User: A tryptophan sits among several phenylalanines on the strands of my target, a cupin domain-containing protein from Vibrio. What would help a nanobody bind it?

Target: MNKHITMHLDNLTSYLKDKPSAEFEPLGFKGWRGRAVEASGLFTFMFDIAPDSEPYPLHTDHSAWLAYVIKGSGTLLGGTEPEDVTCEAKFQAGDYITFDPSTPHAWRNDKVSTQILFMKVA

Starting nanobody: QVQLVESGGGVVQAGGSLRLSCAASGSTSGVFLMAWYRQAPGNVRRLVAAIVIPFGGTNYEDSVRGRFTISRDNAENTVSLQMNSLKPEDTAIYYCNVVYYDTSTRKNKDSWGQGTQVTVSS

A model of the two together, with the target as the first chain:
């Protein structure tokens, strides 16, 4: 069971607190689940992507995001329309991905279980 | 925690258009999924459209793809469903749903609107 561990300060001494992590929630796309955690001025969101997931459509986000690939692999697609892919890059576990604000992108799963953690300033 | 107020339902002739709105209030910073569901008489509530707030990915039930558009306005915490080319089979109660991170319980939760009736006459 994954945990949410918190280090606290009390009377100038640190102490630990843990709880089970939030459950993944279905997102309305086949094979896509997600969960959010907000703490310390950060919003984080983790995608959990099944091997048989449908493609994630081209989209933008007004926020800048930092992502880290926890497991799995896939292809990040750049372009202006779903049919007009102008660039792509493969990613794998251990990779960081950064998105400038309002950058159009999509991605394709390699038919493997994939988890990616996304983070932004809340 | 998160309260939802739906509006925009009504009666329209086949081929017409309606725009549904759902305003979210309360602790909205943790909202990561907004969706519209519908329930026709004698049927179960079914997903119509969903929008993932991180990255704005959208998905639609097959029968509405190309006719309905889900969108959101971050400044007003409002999700909308633009419904074009309406058919009698679109007649249903439409419900807004949001999924969010609740900081007090450290769990993902959801909230539902009261529902708004859409009636499409032939």
């Amino acid at each position: 069971m994954n945990k949410h561990i918190t280090m606290h300060l009390d009377n100038l001494t640190s102490y630990l607190k843990d709880k089970p992590s939030a459950e993944f929630e279905p997102l309305g796309f086949k094979g896509w689940r997600g969960r959010a955690v907000e703490a310390s001025g950060l919003f984080t969101f983790m995608f959990d992507i099944a091997p048989d997931s449908e493609p994630y459509p081209l989209h933008t986000d007004h926020s800048a995001w930092l992502a880290y690939v926890i497991k799995g692999s896939g292809t990040l697609l750049g372009g202006t329309e779903p049919e007009d892919v102008t660039c792509e890059a493969k990613f794998q576990a251990g990779d960081y991905i950064t998105f400038d604000p309002s950058t159009p992108h999509a991605w394709r799963n390699d038919k493997v279980s994939t988890q990616i953690l996304f983070m932004k300033v809340a | 925690q998160v309260q939802l107020v739906e509006s925009g339902g009504g009666v329209v002739q086949a081929g017409g258009s309606l725009r549904l709105s759902c305003a979210a209030s309360g602790s909205t910073s943790g909202v990561f999924l907004m969706a519209w569901y519908r329930q026709a008489p004698g049927n179960v509530r079914r997903l119509v459209a969903a929008i993932v707030i991180p990255f704005g990915g959208t998905n639609y039930e097959d029968s509405v793809r190309g006719r309905f558009t889900i969108s959101r306005d971050n400044a007003e915490n409002t999700v909308s469903l633009q419904m074009n080319s309406l058919k009698p089979e679109d007649t249903a109660i439409y419900y807004c749903n949001v999924v969010y991170y609740d900081t007090s319980t450290r769990k993902n939760k959801d909230s539902w609107g009261q529902g708004t009736q859409v009636t499409v006459s032939s």

Reply: All structures and shifts in binding here are computed, not measured. Numbering runs sequentially along each chain, with no antibody scheme, and each round modifies the incumbent, the best design so far.

User: Judge the variant with L33P in CDR1, G57E in CDR2 and N108D in CDR3: does predicted binding drop?

Reply: Yes, it drops. Neither the start nor this variant is placed reliably on the target, so the original residues have no known partners and contacts cannot explain the loss.

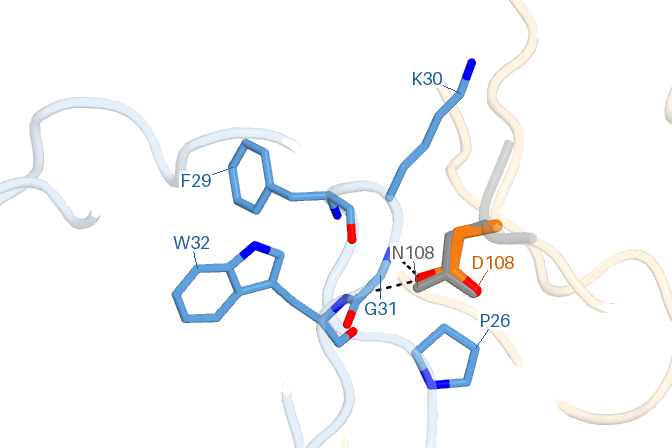
N108D near target Pro26, Phe29 and Lys30, with the old binder overlaid on the new pose (old side chain gray, new orange, target residues blue). The close-ups each come from a single predicted structure, whose polar contacts are dashed; some don't hold up in repeat predictions, and the text doesn't count them.

User: Compare the CDR3 variant Y101D, R106Y with the incumbent: which is predicted to bind more tightly?

Reply: Neither; they look equivalent, so the start stays. The loop loses one tyrosine, gains another and becomes more negative, with its placement still uncertain.

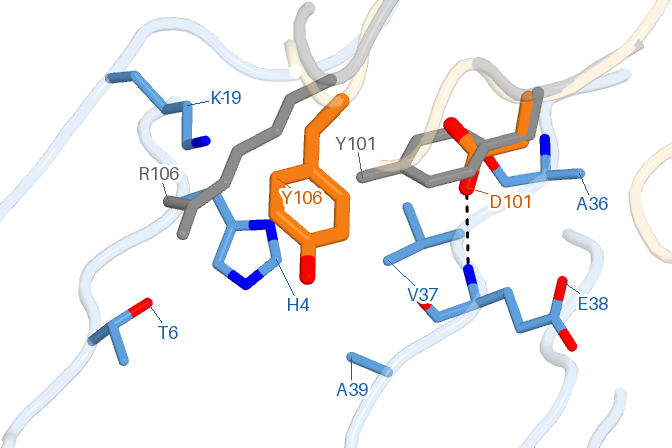
R106Y and Y101D with target His4, Thr6, Lys19 and Glu38.

User: Do V52F and P54A in CDR2, together with Y101F, raise, lower or preserve modelled binding?

Reply: They lower it. The added ring, the freer backbone and the missing hydroxyl arrive together, so none can be blamed alone.

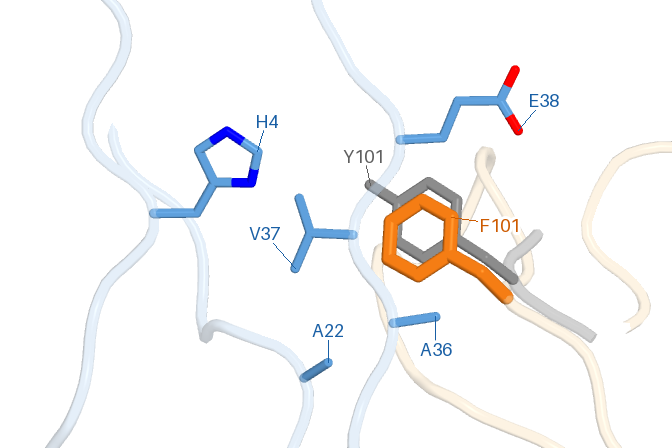
Y101F with target Ala36, Val37 and Glu38.

User: Does F55L in CDR2 improve predicted binding?

Reply: No, it's roughly neutral, and it is not kept. There is no dependable model of the complex, but the ring seems dispensable in this design.

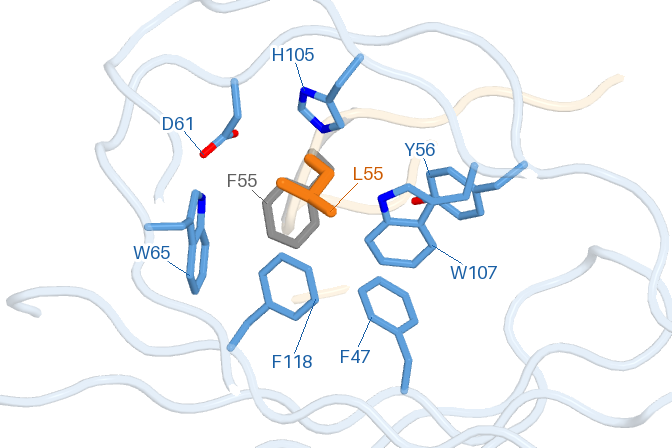
F55L with target Phe47, Tyr56, Trp65 and Phe118.

User: If the Y101L variant were made, would it be expected to lose grip?

Reply: Yes, its predicted grip would loosen. Leucine is hydrophobic but lacks tyrosine's ring and hydroxyl, which suggests that greasiness alone is not enough.

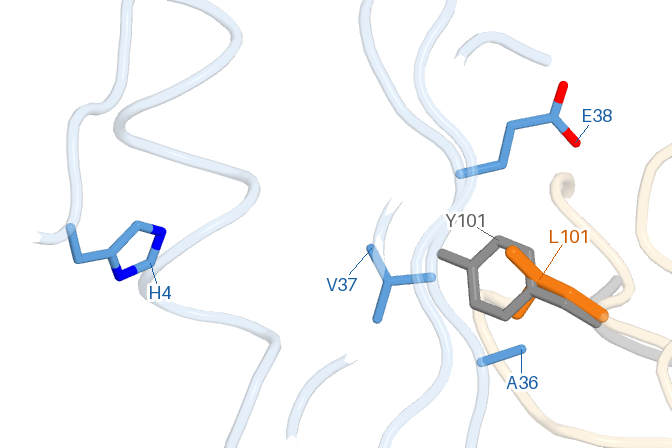
Y101L with target His4, Ala36, Val37 and Glu38.

User: Judge Y101R: does computed binding drop?

Reply: Yes, it drops. Arginine offers length, positive charge and hydrogen-bond donors, yet apparently cannot stand in for tyrosine. No trustworthy contacts show why.

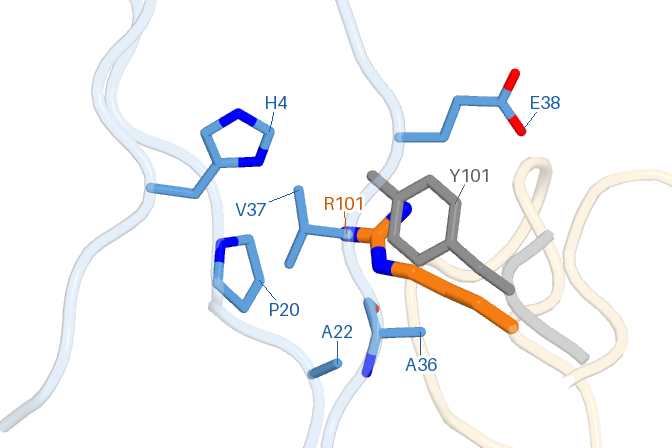
Y101R with target Pro20, Ala22 and Glu38.

User: Compare P54I with the incumbent: which binds more tightly in the predictions?

Reply: Neither, so proline stays. Its backbone constraint appears unnecessary, though isoleucine does not settle where the nanobody sits.

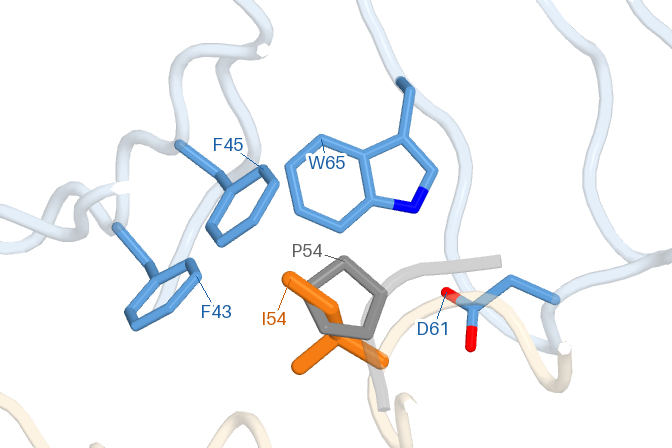
P54I with target Phe43, Phe45 and Trp65.

User: Indicate whether Y101I raises, lowers or preserves predicted binding.

Reply: It lowers it, like leucine and arginine. Tyrosine's shape or hydroxyl may matter, although aspartate there is tolerated alongside R106Y, where the second change might compensate.

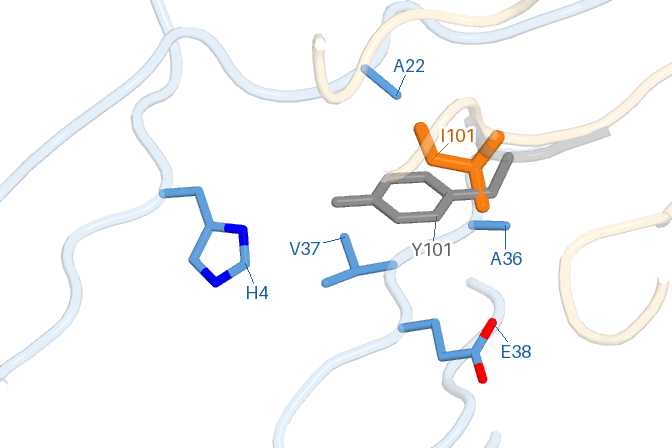
Y101I with target Ala22, Ala36, Val37 and Glu38.

User: Does N108M improve modelled binding?

Reply: No, it makes it worse. A short polar amide may suit this CDR3 position better than a long nonpolar chain, though this round gives no usable geometry.

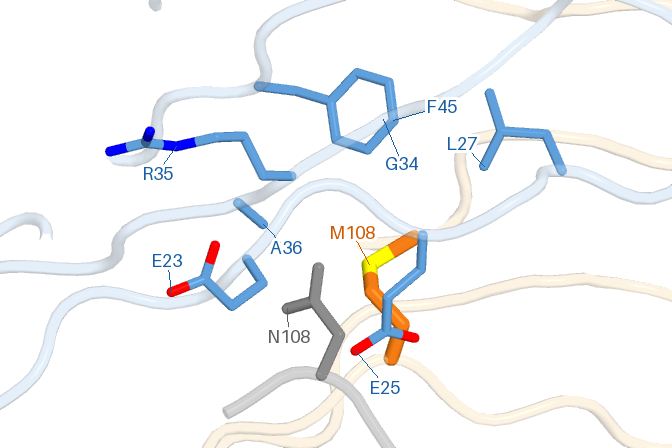
N108M with target Glu25, Arg35 and Ala36.

User: With F32V in CDR1, plus Y101L and N108T, would the nanobody be expected to lose grip?

Reply: Yes, its computed grip would loosen. Y101L is unfavorable by itself, so the effects of the other two remain unknown.

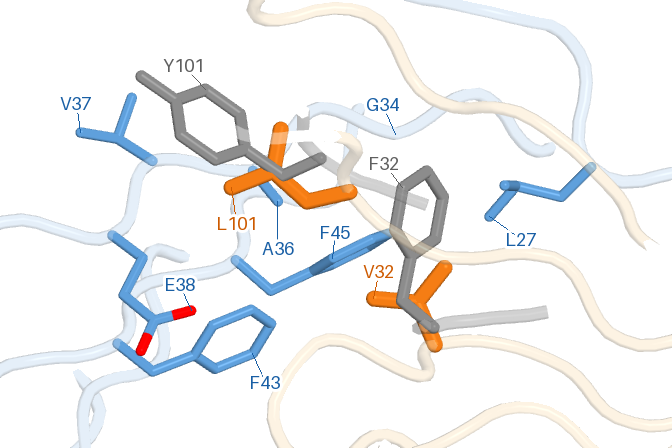
F32V and Y101L with target Leu27, Ala36, Glu38 and Phe45.

User: Judge V31I, F55M and V99T, one change in each CDR: does predicted binding drop?

Reply: No, it holds steady, and the start remains the incumbent. This variant does, however, take up a well-defined position. Binder Met55 lies against target Phe47, Tyr56, His59, His105, Trp107 and Phe118, and its backbone hydrogen-bonds to His59. Binder Ile31 only grazes target Phe43, while binder Thr99 has no consistent partner. A clearer pose need not mean tighter predicted binding.

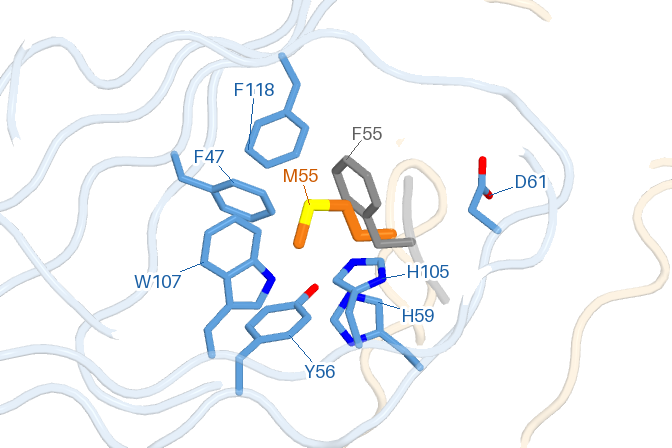
F55M with target Phe47, Tyr56, His59 and Phe118.

User: Compare the variant carrying P54V and F55M in CDR2 and K107W in CDR3 with the incumbent: which is predicted to bind more tightly?

Reply: The variant, which becomes the incumbent. Binder Val54 rests on target Phe43, Phe45 and Trp65, and binder Met55 nestles among target Phe45, Phe47, Trp65 and Phe118. Binder Trp107 covers the target stretch from Lys19 to Ala22.

Plausibly, CDR2 fits nonpolar side chains into the aromatic cluster while the broad indole gives CDR3 a second anchor. No single change earns the credit, and F55M also appears in the previous, neutral round.

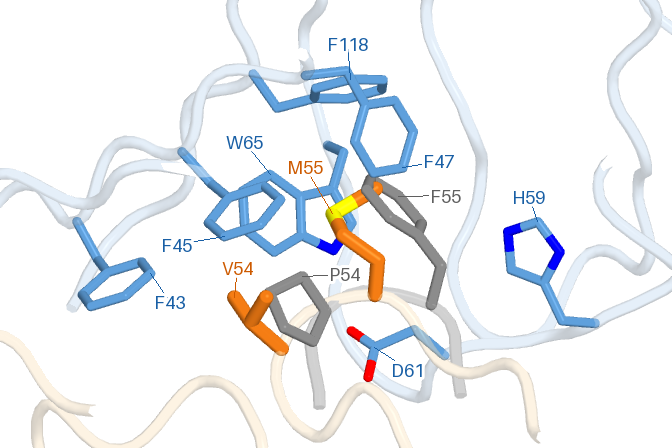
F55M and P54V with target Phe43, Phe45, Phe47 and Trp65.

User: Now consider L33N and D110N. Binder Leu33 touches target Leu27, while Asp110 in CDR3 has no stable contact. Does the pair improve predicted binding?

Reply: Yes, and both carry forward. Binder Asn33 still touches target Leu27, and binder Asn110 hydrogen-bonds to target Glu25. Elsewhere, binder Tyr101 gains a hydrogen bond to the backbone of target Glu38, while binder Asn59 and Arg106 lose their packing against target Gly28 and Thr6, respectively.

An amide can donate a hydrogen bond to a glutamate that aspartate would repel. That may explain the gain, but neither change is tested alone.

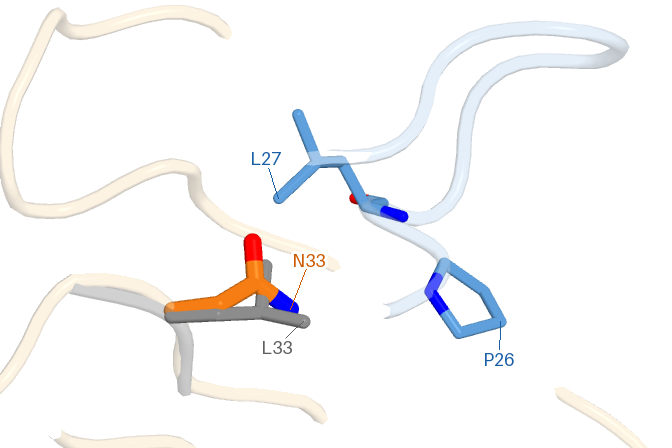
L33N with target Pro26 and Leu27.

User: Binder Val52 in CDR2 leans on target Phe29. Does V52M raise, lower or preserve computed binding?

Reply: It raises it, giving a new incumbent. Met52 reaches target Leu27 and Phe45 as well as Phe29, so the longer, flexible chain probably fills this hydrophobic space better.

Other contacts adjust. Binder Asn33 gains a hydrogen bond to the backbone of target Leu27. Binder Arg106 regains target Thr6 and hydrogen-bonds through its own backbone to target His4. Meanwhile, binder Val54 gives up target Phe45 and Trp65, and binder Asn59 loses a hydrogen bond to target Glu54.

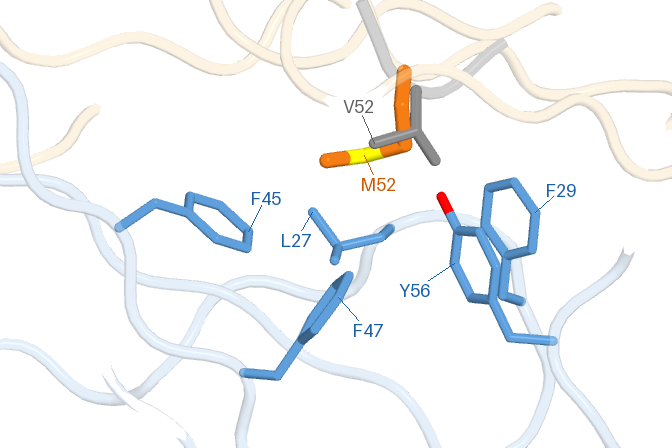
V52M with target Leu27, Phe29 and Phe45.

User: Take A50S, M55L and N108E. Binder Ala50 in CDR2 touches target Gly28. Binder Met55 occupies the aromatic cluster, its backbone hydrogen-bonded to target Asp61. Binder Asn108 lies against target Arg35 and Ala36, hydrogen-bonding to the latter's backbone. Would this variant be expected to lose grip?

Reply: Yes, its predicted grip would loosen greatly, so the incumbent stays. The variant has no reliable placement from which to read new contacts. N108E is a suspect, since glutamate lacks asparagine's donor group and every variant replacing Asn108 fares worse. Still, polar serine or branched leucine could contribute.

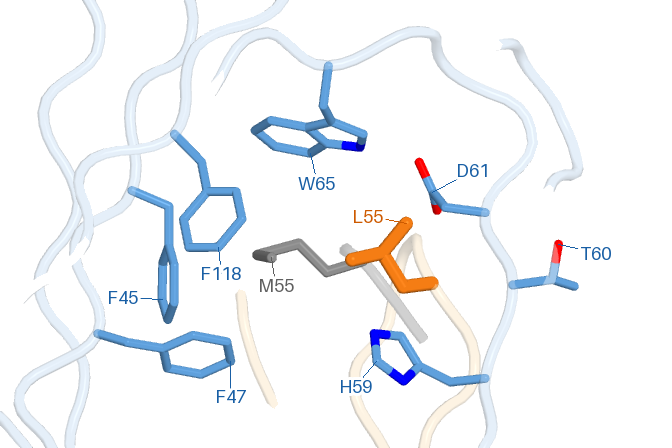
M55L, overlaid on the earlier design's pose, with target Phe45, Phe47, Trp65 and Phe118.

User: Which design is best overall?

Reply: The one carrying L33N, V52M, P54V, F55M, K107W and D110N. It is predicted to bind far better than the start, through a confidently modelled interface.

Final nanobody: QVQLVESGGGVVQAGGSLRLSCAASGSTSGVFNMAWYRQAPGNVRRLVAAIMIVMGGTNYEDSVRGRFTISRDNAENTVSLQMNSLKPEDTAIYYCNVVYYDTSTRWNKNSWGQGTQVTVSS

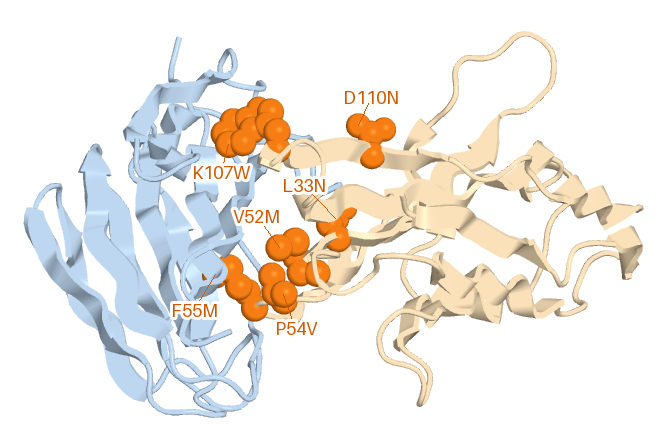
The whole final complex, target pale blue and binder pale orange, with side chains that differ from the start as orange spheres.

User: What does this target want from a binder?

Reply: The predictions favor nonpolar CDR2 side chains against its aromatic residues: flexible Met52 at target Phe29 and Phe45, compact Val54 at target Phe43, and Met55 beside target Trp65. Only Met52's benefit is isolated. In CDR1, Phe32 and Asn33 meet target Leu27.

In CDR3, they favor aromatics and neutral amides. Binder Tyr101 lies along target Ala36 to Glu38, and binder Trp107 now spans target His4, Ser21, Ala22, Arg35 and Val37. Binder Asn108 and Asn110 hydrogen-bond to the target's Ala36 backbone and Glu25, respectively.

They argue against leucine, isoleucine or arginine at binder position 101 and against replacing Asn108, perhaps because both original side chains hydrogen-bond to the target's backbone in the final model.